# Interface mutations in an antibody Fv designed against retinol-binding protein 1

The target was human retinol-binding protein 1, an intracellular carrier of vitamin A. The site comprised a helical segment, bearing both basic and hydrophobic side chains, and the neighbouring loops.

Target sequence: MPVDFTGYWKMLVNENFEEYLRALDVNVALRKIANLLKPDKEIVQDGDHMIIRTLSTFRNYIMDFQVGKEFEEDLTGIDDRKCMTTVSWDGDKLQCVQKGEKEGRGWTQWIEGDELHLEMRVEGVVCKQVFKKVQ

Starting Fv: VH: EVQLVESGGGLVQPGGSLKLSCAASGFTISKYVMNWVRQAPGKGLEWVARIDDEDSGSDTYYADSVKDRFTISRDDSKNTAYLQMNNLKTEDTAVYYCARDLHSLDDDINYWGQGTLVTVSS VL: QTVVTQEPSLTVSPGGTVTLTCGSSTGAVGDGHLPNWVQQKPGQAPRGLIGSKNKRYSGTPARFSGSLLGGKAALTLSGVQPEDEAEYYCLLIYGRNEVFGGGTKLTVL

Folding the sequences together gives this model.
Amino acid sequence: MPVDFTGYWKMLVNENFEEYLRALDVNVALRKIANLLKPDKEIVQDGDHMIIRTLSTFRNYIMDFQVGKEFEEDLTGIDDRKCMTTVSWDGDKLQCVQKGEKEGRGWTQWIEGDELHLEMRVEGVVCKQVFKKVQ
Amino acid sequence: EVQLVESGGGLVQPGGSLKLSCAASGFTISKYVMNWVRQAPGKGLEWVARIDDEDSGSDTYYADSVKDRFTISRDDSKNTAYLQMNNLKTEDTAVYYCARDLHSLDDDINYWGQGTLVTVSS
Amino acid sequence: QTVVTQEPSLTVSPGGTVTLTCGSSTGAVGDGHLPNWVQQKPGQAPRGLIGSKNKRYSGTPARFSGSLLGGKAALTLSGVQPEDEAEYYCLLIYGRNEVFGGGTKLTVL
Repeated sequence: MPVDFTGYWKMLVNENFEEYLRALDVNVALRKIANLLKPDKEIVQDGDHMIIRTLSTFRNYIMDFQVGKEFEEDLTGIDDRKCMTTVSWDGDKLQCVQKGEKEGRGWTQWIEGDELHLEMRVEGVVCKQVFKKVQ
Repeated sequence: EVQLVESGGGLVQPGGSLKLSCAASGFTISKYVMNWVRQAPGKGLEWVARIDDEDSGSDTYYADSVKDRFTISRDDSKNTAYLQMNNLKTEDTAVYYCARDLHSLDDDINYWGQGTLVTVSS
Repeated sequence: QTVVTQEPSLTVSPGGTVTLTCGSSTGAVGDGHLPNWVQQKPGQAPRGLIGSKNKRYSGTPARFSGSLLGGKAALTLSGVQPEDEAEYYCLLIYGRNEVFGGGTKLTVL
């Protein structure tokens, strides 16, 4: 069976997020707000069409894309950059490359049981997040 | 009582240097983001520089107009922030304010000093 | 190079309602720009009115409210008083920088 990320997911773990945001040159005020948040993930997967919603009391961030097709990602309000972003399958994992000013920017997402695992990377800094499915 | 007191302003010739001080009382300066904001005569506010709190890494940031000429710093033993201004230009003429964290989530008051006047003139 | 634009001047009658706006040259202003509002009266240091997440600072009257409106930050004064005559600056975050608007001179007549 293909991996299906569809679900509503609540955050359990958020390791090294401050340093990840600092590597993106995110203003300290926004980093402090971000460290107080526990965003949910709401994911809808329909074949290779994927909508990933990162939901919090402060702001929402929505990715709406086709796996394998490069798109312009607008990170306004995060680090105020634009990236040429491609999400592809690597076995059972989603691999994301965010091409732009910052080197090595991207993420990997996969499922272990009822946990959604997300590893975000930029310039050698790694942030690890884990979410639990809560239907 | 929280107070911020700027000092070190004065008259200086173009190309000169000046060091401003912001003495903090009523709080530990290294625990807060500190800013310099300036206002040229008859003009609006312009953000100049920021030093982040120690827990956030004490990173420093500058407006493009002053980058490579100005340096913000903090001396924790004196509870004082500084603005070293080099290669001063007439357009640097302004009242310089220090202000505590402009985006604080926790502060009930946005603390500003009274300002110190810098005049750059031949 | 981000430019933050405010109305240069606005006039309102005592008891009236006025909305000051704060726009960005780079696009819509949102929560990630953390709009803040600062009041400055003649001969005085600036004073924070509205902080992050539209929180009113202590001493800010309830007639002042911050919001996002039509892709801009907005400061609304309802029931304006003569002592509200001042200059009002918005402050936005853009990347690692802080950017003040040009200021709005509010005249109460």

All structures and effects on binding came from computation, and none from experiment. Binder residues are prefixed VH or VL and numbered sequentially along each chain, while residues without a prefix belong to the target. Each candidate was built on the running best, and its mutations were kept only where stated.

## CDR loops around the helical segment

Candidate 1 combined VH R50F, VH G57Y and VH L105W. VH R50 had grazed N27 and V28, VH G57 had grazed R22, and VH L105 had rested on I33. The set was predicted to weaken binding. The tyrosine lay against E18 and R22 and hydrogen-bonded to E19, and the tryptophan reached F58, but the phenylalanine added nothing. Contacts with A29, L30 and R31 were lost elsewhere, suggesting that the added bulk disturbed the fit.

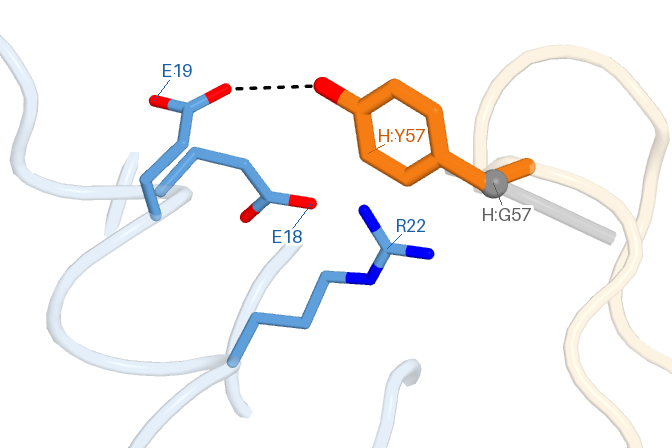
VH G57Y with E18, E19 and R22; close-ups show the old side chain in gray, the new one in orange and target residues in blue. Here and below, any dashes link polar atoms that lie close in one sampled model; a bond that most other predictions lack is treated as absent in the text.

Candidate 2 carried VL L34I, VL G95N and VL R96I. The leucine had covered A29, L30, I33 and F58, the glycine backbone had bonded to D80, and the arginine had paired with D25. Reduced affinity was expected. VL N95 gained hydrogen bonds to N27, but VL I34 missed F58 and VL I96 could not form the salt bridge. Either loss may have outweighed the gain.

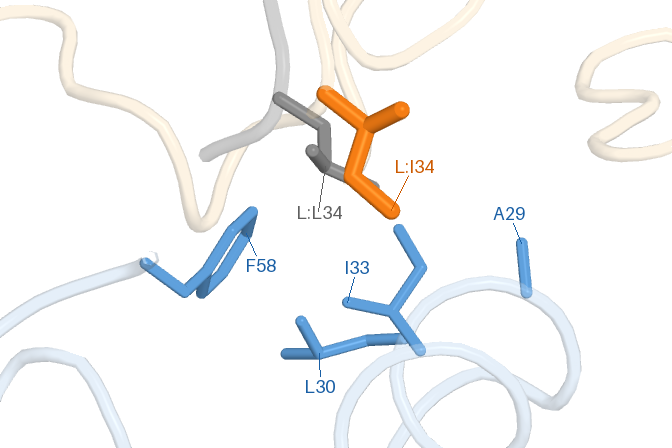
VL L34I with A29, L30, I33 and F58.

In candidate 3, VH G57D replaced the glycine at the edge of R22. It was predicted to be harmless but no improvement. The aspartate formed a salt bridge with R22, a gain perhaps cancelled by the nearby negative charge of E19 and by the loss of bonds from VH D52 and VH S56 to R31.

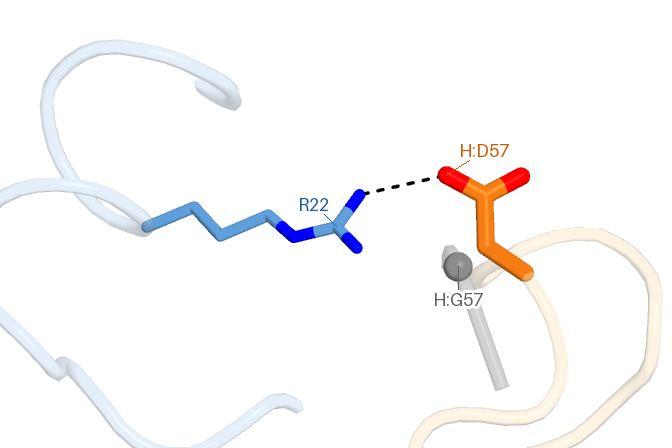
VH G57D beside R22.

Candidate 4 introduced VH H103F, VL K53M and VL I93V. The histidine had lain against A29, the isoleucine against N27 and L30, and the lysine had lacked a stable partner. These mutations were predicted to strengthen binding and entered the running best. VH F103 stayed on A29, VL V93 stayed on N27, and VL M53 reached I33 and F58. A better hydrophobic match plausibly offset a lost salt bridge to R31, although no mutation could be credited alone.

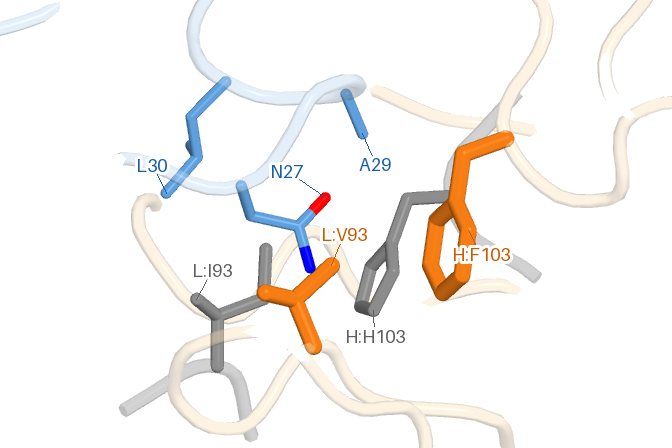
VL I93V and VH H103F with N27, A29 and L30.

Candidate 5, VL V93I, reverted the valine that touched N27. Affinity was expected to stay about the same, and valine was retained. Isoleucine also touched N27. The indifference to this methyl group suggested that the preceding gain had come from VH H103F, VL K53M or both.

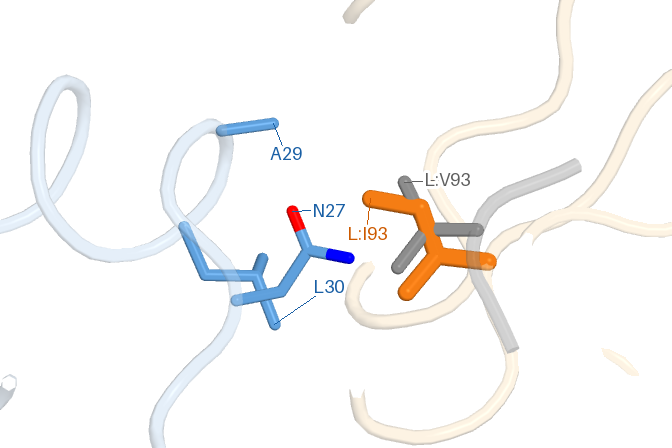
VL V93I with N27, A29 and L30.

Candidate 6 joined VH L105P and VL R96K to VL V93I. The leucine had contacted I33 and the valine N27, while the arginine had paired with D25 and bonded to N27 through its backbone. The combination was predicted to be harmful. Proline touched K32, I33 and L36, and lysine kept the salt bridge, but the backbone bond disappeared and VL L34 left F58. Because VL V93I alone had been neutral, the cost probably involved one or both of the other mutations.

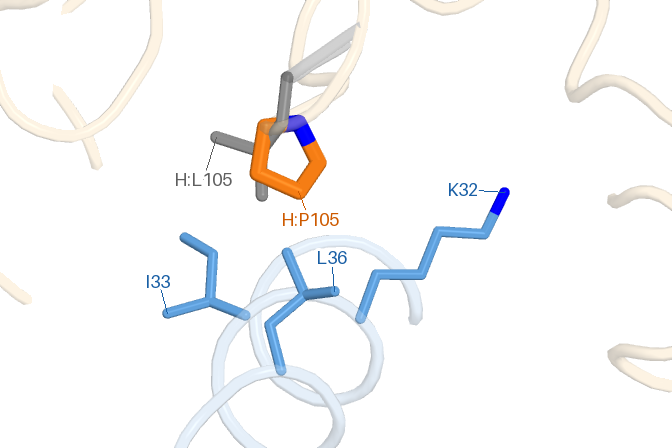
VH L105P with K32, I33 and L36.

## CDR-H2 and the basic side chains

Candidate 7, VH D59Y, replaced an aspartate that had formed a salt bridge with R22. Binding was predicted to weaken. Tyrosine still lay against R22 but could not complement its charge, and VH D53 lost its bridge to K32. Poorer charge pairing at these positions was a likely cause, even though VH D52 regained R31.

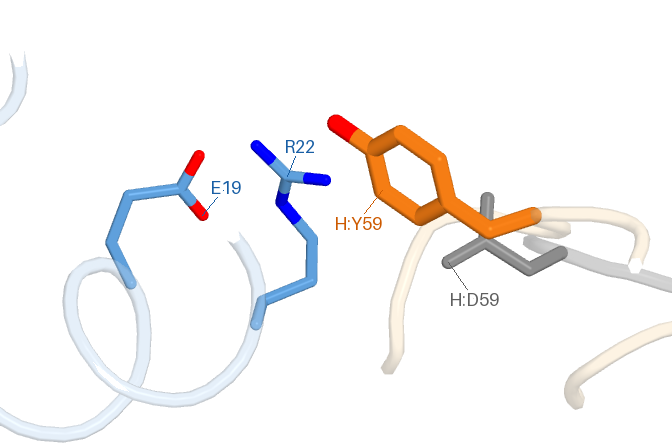
VH D59Y with E19 and R22.

Candidate 8 comprised VH R50W, VH D59V and VL G32I. The aspartate had paired with R22, whereas the arginine had only brushed N27 and V28, and the glycine L30, F58 and R59. A large reduction in affinity was expected. The Fv could not be placed reliably on the target, so no contacts were available to explain the result.

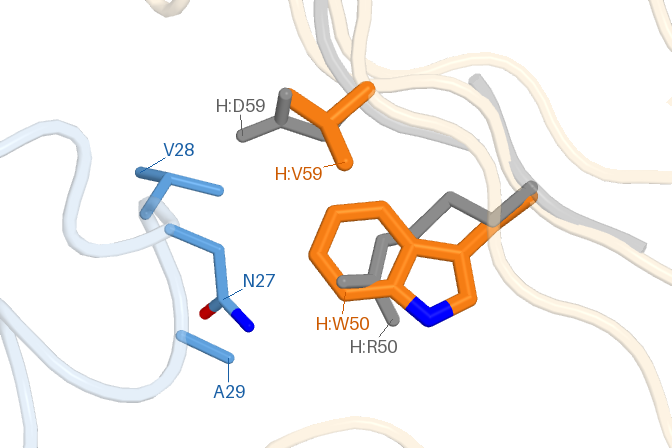
VH R50W and VH D59V with N27, V28 and A29, the old binder superimposed on the new pose.

Candidate 9 made the single mutation VH R50Y at the arginine bordering N27 and V28. It was predicted to be very harmful. Tyrosine hydrogen-bonded to N27, but VH D52 left V28, VH D53 left K32 and VH F103 left A29. Despite its scant contact, the arginine may have supported the surrounding loops in a way that an aromatic ring could not.

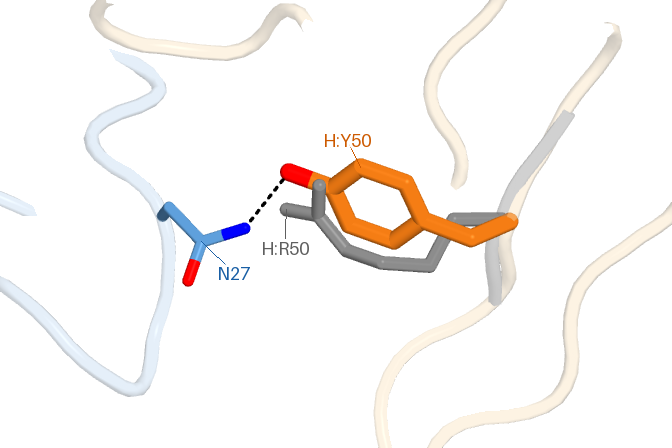
VH R50Y with N27, the old binder superimposed on the new pose.

In candidate 10, VH D53E lengthened the acid paired with K32. This was expected to enhance affinity slightly, and it became the running best. The salt bridge persisted while packing shifted: VH S56 met V28, VH Y61 met D25, and VL L34 withdrew from I33 and F58. The extra methylene may have allowed a marginally better seating.

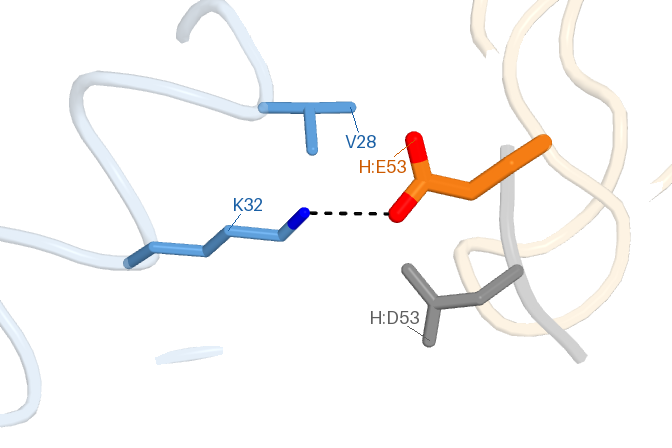
VH D53E with V28 and K32.

## The VL loops and the CDR-H2 edge

Candidate 11, VL Y94H, altered a tyrosine that had rested against D80. The mutation was predicted to weaken binding. Histidine scarcely reached D80, and both VH D52 and VH S56 lost V28, so the larger ring may have helped to steady the whole Fv.

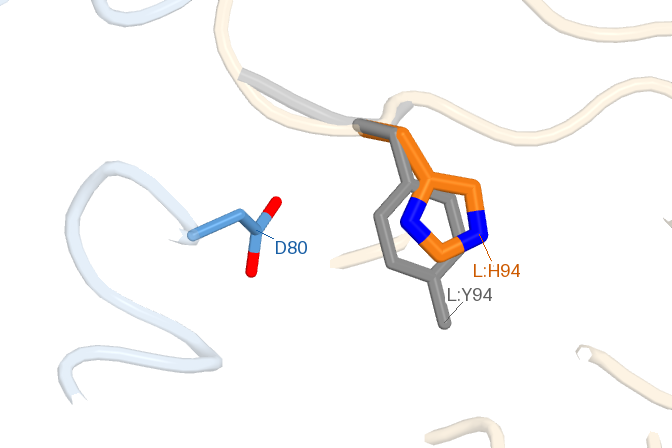
VL Y94H beside D80.

Candidate 12 carried VH R50K, VL D31T and VL R96H. In the running best, VH R50 had grazed N27, VL D31 had touched F58, and VL R96 had paired with E101 close to the like charge of R81. Little change in affinity was expected. Lysine remained peripheral, threonine hydrogen-bonded to R59 and the F58 backbone, and histidine bonded to D25. These bonds may have compensated for the lost salt bridge, while lysine preserved the charge at VH position 50.

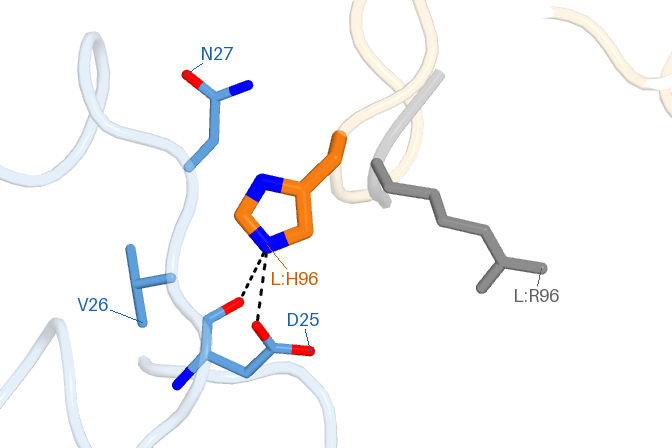
VL R96H with D25, V26 and N27, the old binder superimposed on the new pose.

Candidate 13 combined VH S56D, VH G57D and VL D31L, whose original residues had touched V28, skirted R22 and touched F58, respectively. Binding was predicted to weaken greatly. Both aspartates paired with R22, VH D56 also paired with R31, and leucine kept F58. However, VH E53 lost K32, and packing on V28 and A29 diminished. Crowding more acids into an already acidic loop may have displaced it, though the leucine could also have contributed.

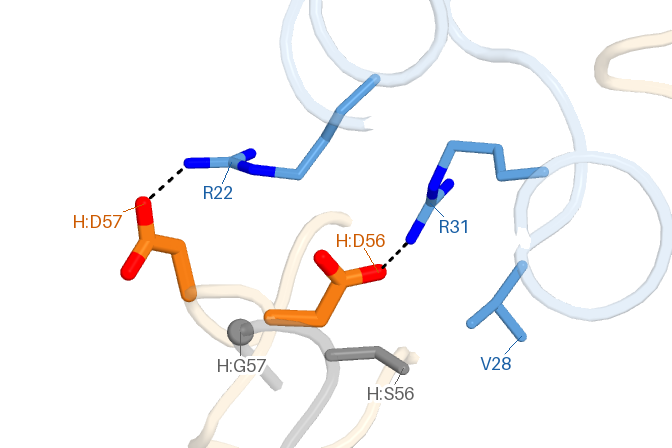
VH S56D and VH G57D with R22, V28 and R31.

Candidate 14 brought together VH E53D, VH G57D and VL H33R. The glutamate had paired with K32, the glycine had skirted R22, and the histidine had lightly touched T76, G77 and D80. The set was predicted to be very harmful. The new residues formed salt bridges with K32, R22 and D80, respectively, so their contacts did not readily explain the result. Repulsion between VH D57 and E19 was possible, but both VH exchanges had mattered little on their own, which pointed to the arginine or the combination.

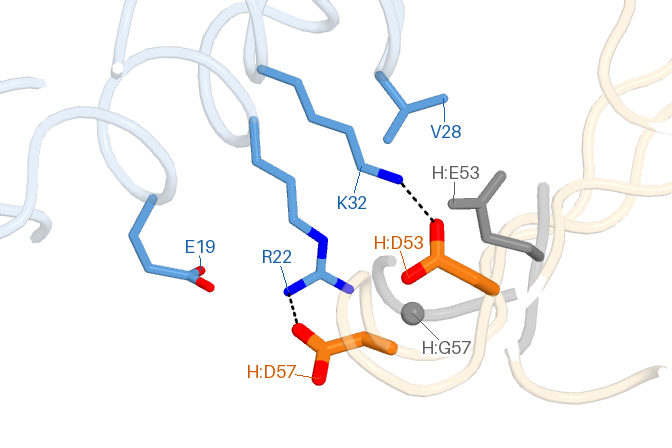
VH E53D and VH G57D with E19, R22, V28 and K32.

Candidate 15 combined VH E53D, at the K32 salt bridge, with VL H33Y and VL P35V. The histidine had bordered T76, G77 and D80, and the proline had made no lasting contact. These mutations were predicted to be helpful and were carried forward. VH D53 kept K32, VL Y33 only grazed F58, and VL V35 stayed off the target. Elsewhere, VH D52 regained R31, the VH G57 backbone bonded to R22, and VL T26 met T76. Since VH E53D undid a slight gain, the benefit plausibly arose indirectly, from a reshaped CDR-L1.

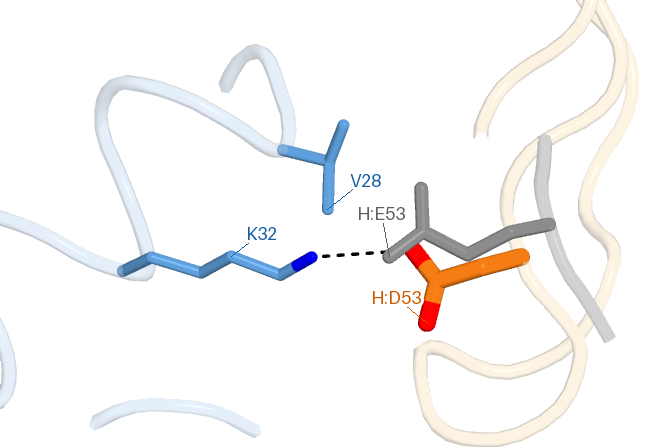
VH E53D with V28 and K32.

## CDR-L3 and the contacts at K32 and I33

Candidate 16 was VL R96K. The arginine now lay along D25 and D79 near R81, bonding to the D79 backbone and, through its own backbone, to N27 and D80. The mutation was predicted to be harmful, though with some uncertainty. Lysine preserved these contacts except the hydrogen bond to D79, which may have required the longer reach of the guanidinium group.

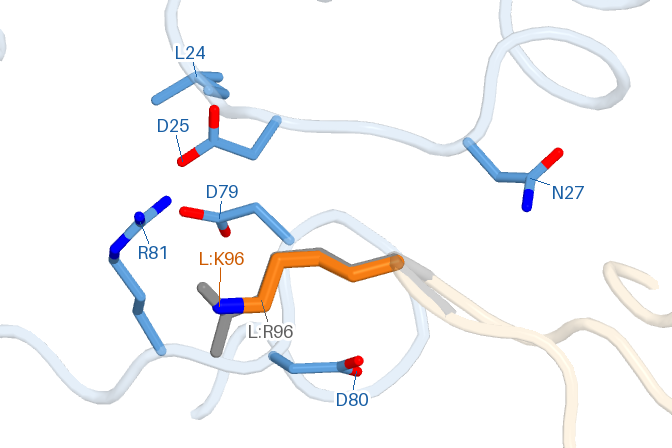
VL R96K with L24, D25, N27, D79, D80 and R81.

In candidate 17, VH D53W replaced the acidic partner of K32. It was expected to reduce affinity sharply. Tryptophan lay against V28 and K32, but the salt bridge was gone, as was that between VH D52 and R31. Nonpolar contact apparently could not replace the charge that aspartate and glutamate had both supplied.

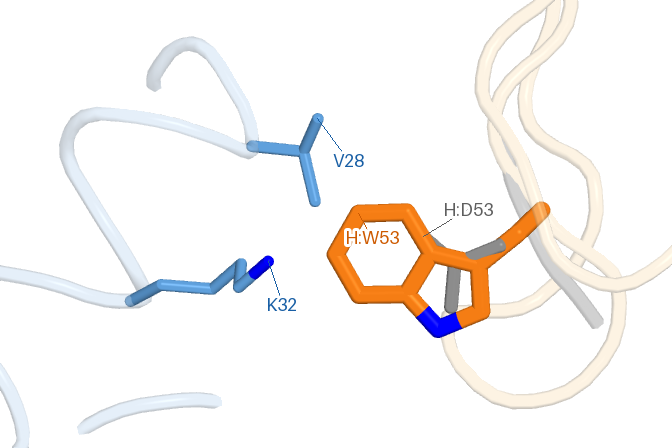
VH D53W with V28 and K32.

Candidate 18 isolated VH L105P, at the leucine resting on I33. It was predicted to be harmless, and the running best stood. Proline made no persistent contact and the remaining contacts were unchanged, implying that the leucine had contributed little in this background.

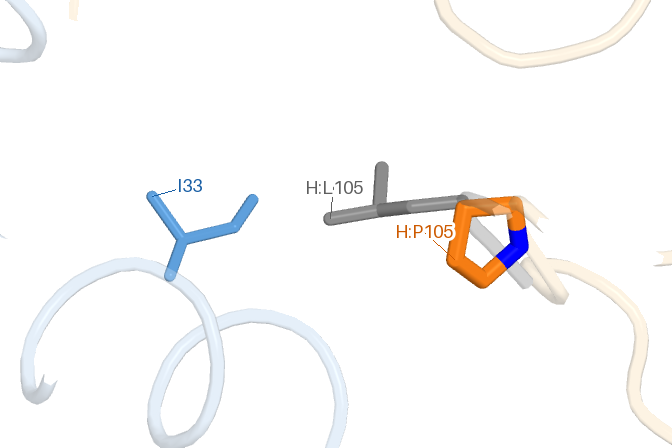
VH L105P beside I33.

Candidate 19 contained VH S56D, VL G95N and VL R96I. The serine and glycine backbones had bonded to R31 and N27, respectively, and the arginine had engaged D25, N27, D79 and D80. Much weaker binding was predicted. The Fv adopted a different pose, in which aspartate paired with R22 and R31, asparagine skimmed A29, L30 and I33, and isoleucine touched only N27. Both VL mutations had also appeared in candidate 2, making disruption of CDR-L3 a plausible but unisolated cause.

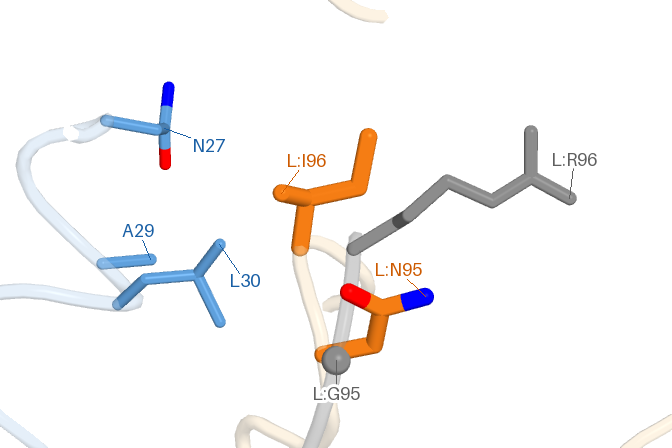
VL R96I and VL G95N with N27, A29 and L30, the old binder superimposed on the new pose.

## The interface as a whole

Candidate 15 was the best design overall and was predicted to bind far more strongly than the starting Fv. It differed from the start by VH H103F, VL H33Y, VL P35V, VL K53M and VL I93V.

Final Fv: VH: EVQLVESGGGLVQPGGSLKLSCAASGFTISKYVMNWVRQAPGKGLEWVARIDDEDSGSDTYYADSVKDRFTISRDDSKNTAYLQMNNLKTEDTAVYYCARDLFSLDDDINYWGQGTLVTVSS VL: QTVVTQEPSLTVSPGGTVTLTCGSSTGAVGDGYLVNWVQQKPGQAPRGLIGSMNKRYSGTPARFSGSLLGGKAALTLSGVQPEDEAEYYCLLVYGRNEVFGGGTKLTVL

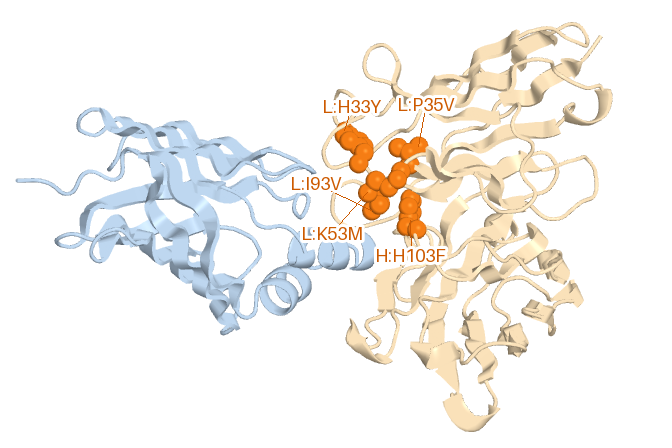
The final complex, with the target in pale blue, the binder in pale orange and side chains that differ from the start as orange spheres.

The predictions favored acids opposite the basic helical residues: VH D52 at R31, VH D59 at R22, and aspartate or glutamate at VH position 53 facing K32. The patch formed by A29, L30, I33 and F58 suited nonpolar cover, supplied chiefly by VL L34. In CDR-L3, they favored VL Y94 over histidine, a backbone bond from VL G95 to N27, and probably arginine over lysine at VL position 96, beside D25 and D79. VH F103 with VL M53, and VL Y33 with VL V35, accompanied the clearer gains, although none was a principal contact in the final model. VL position 93 accepted valine or isoleucine, and VH position 105 accepted leucine or proline.

The predictions disfavored aromatic residues at VH positions 50, 53 and 59, as well as combinations containing VH S56D, VL H33R, or VL G95N with VL R96I. Added salt bridges were no guarantee of stronger predicted binding, particularly when established contacts were lost in exchange.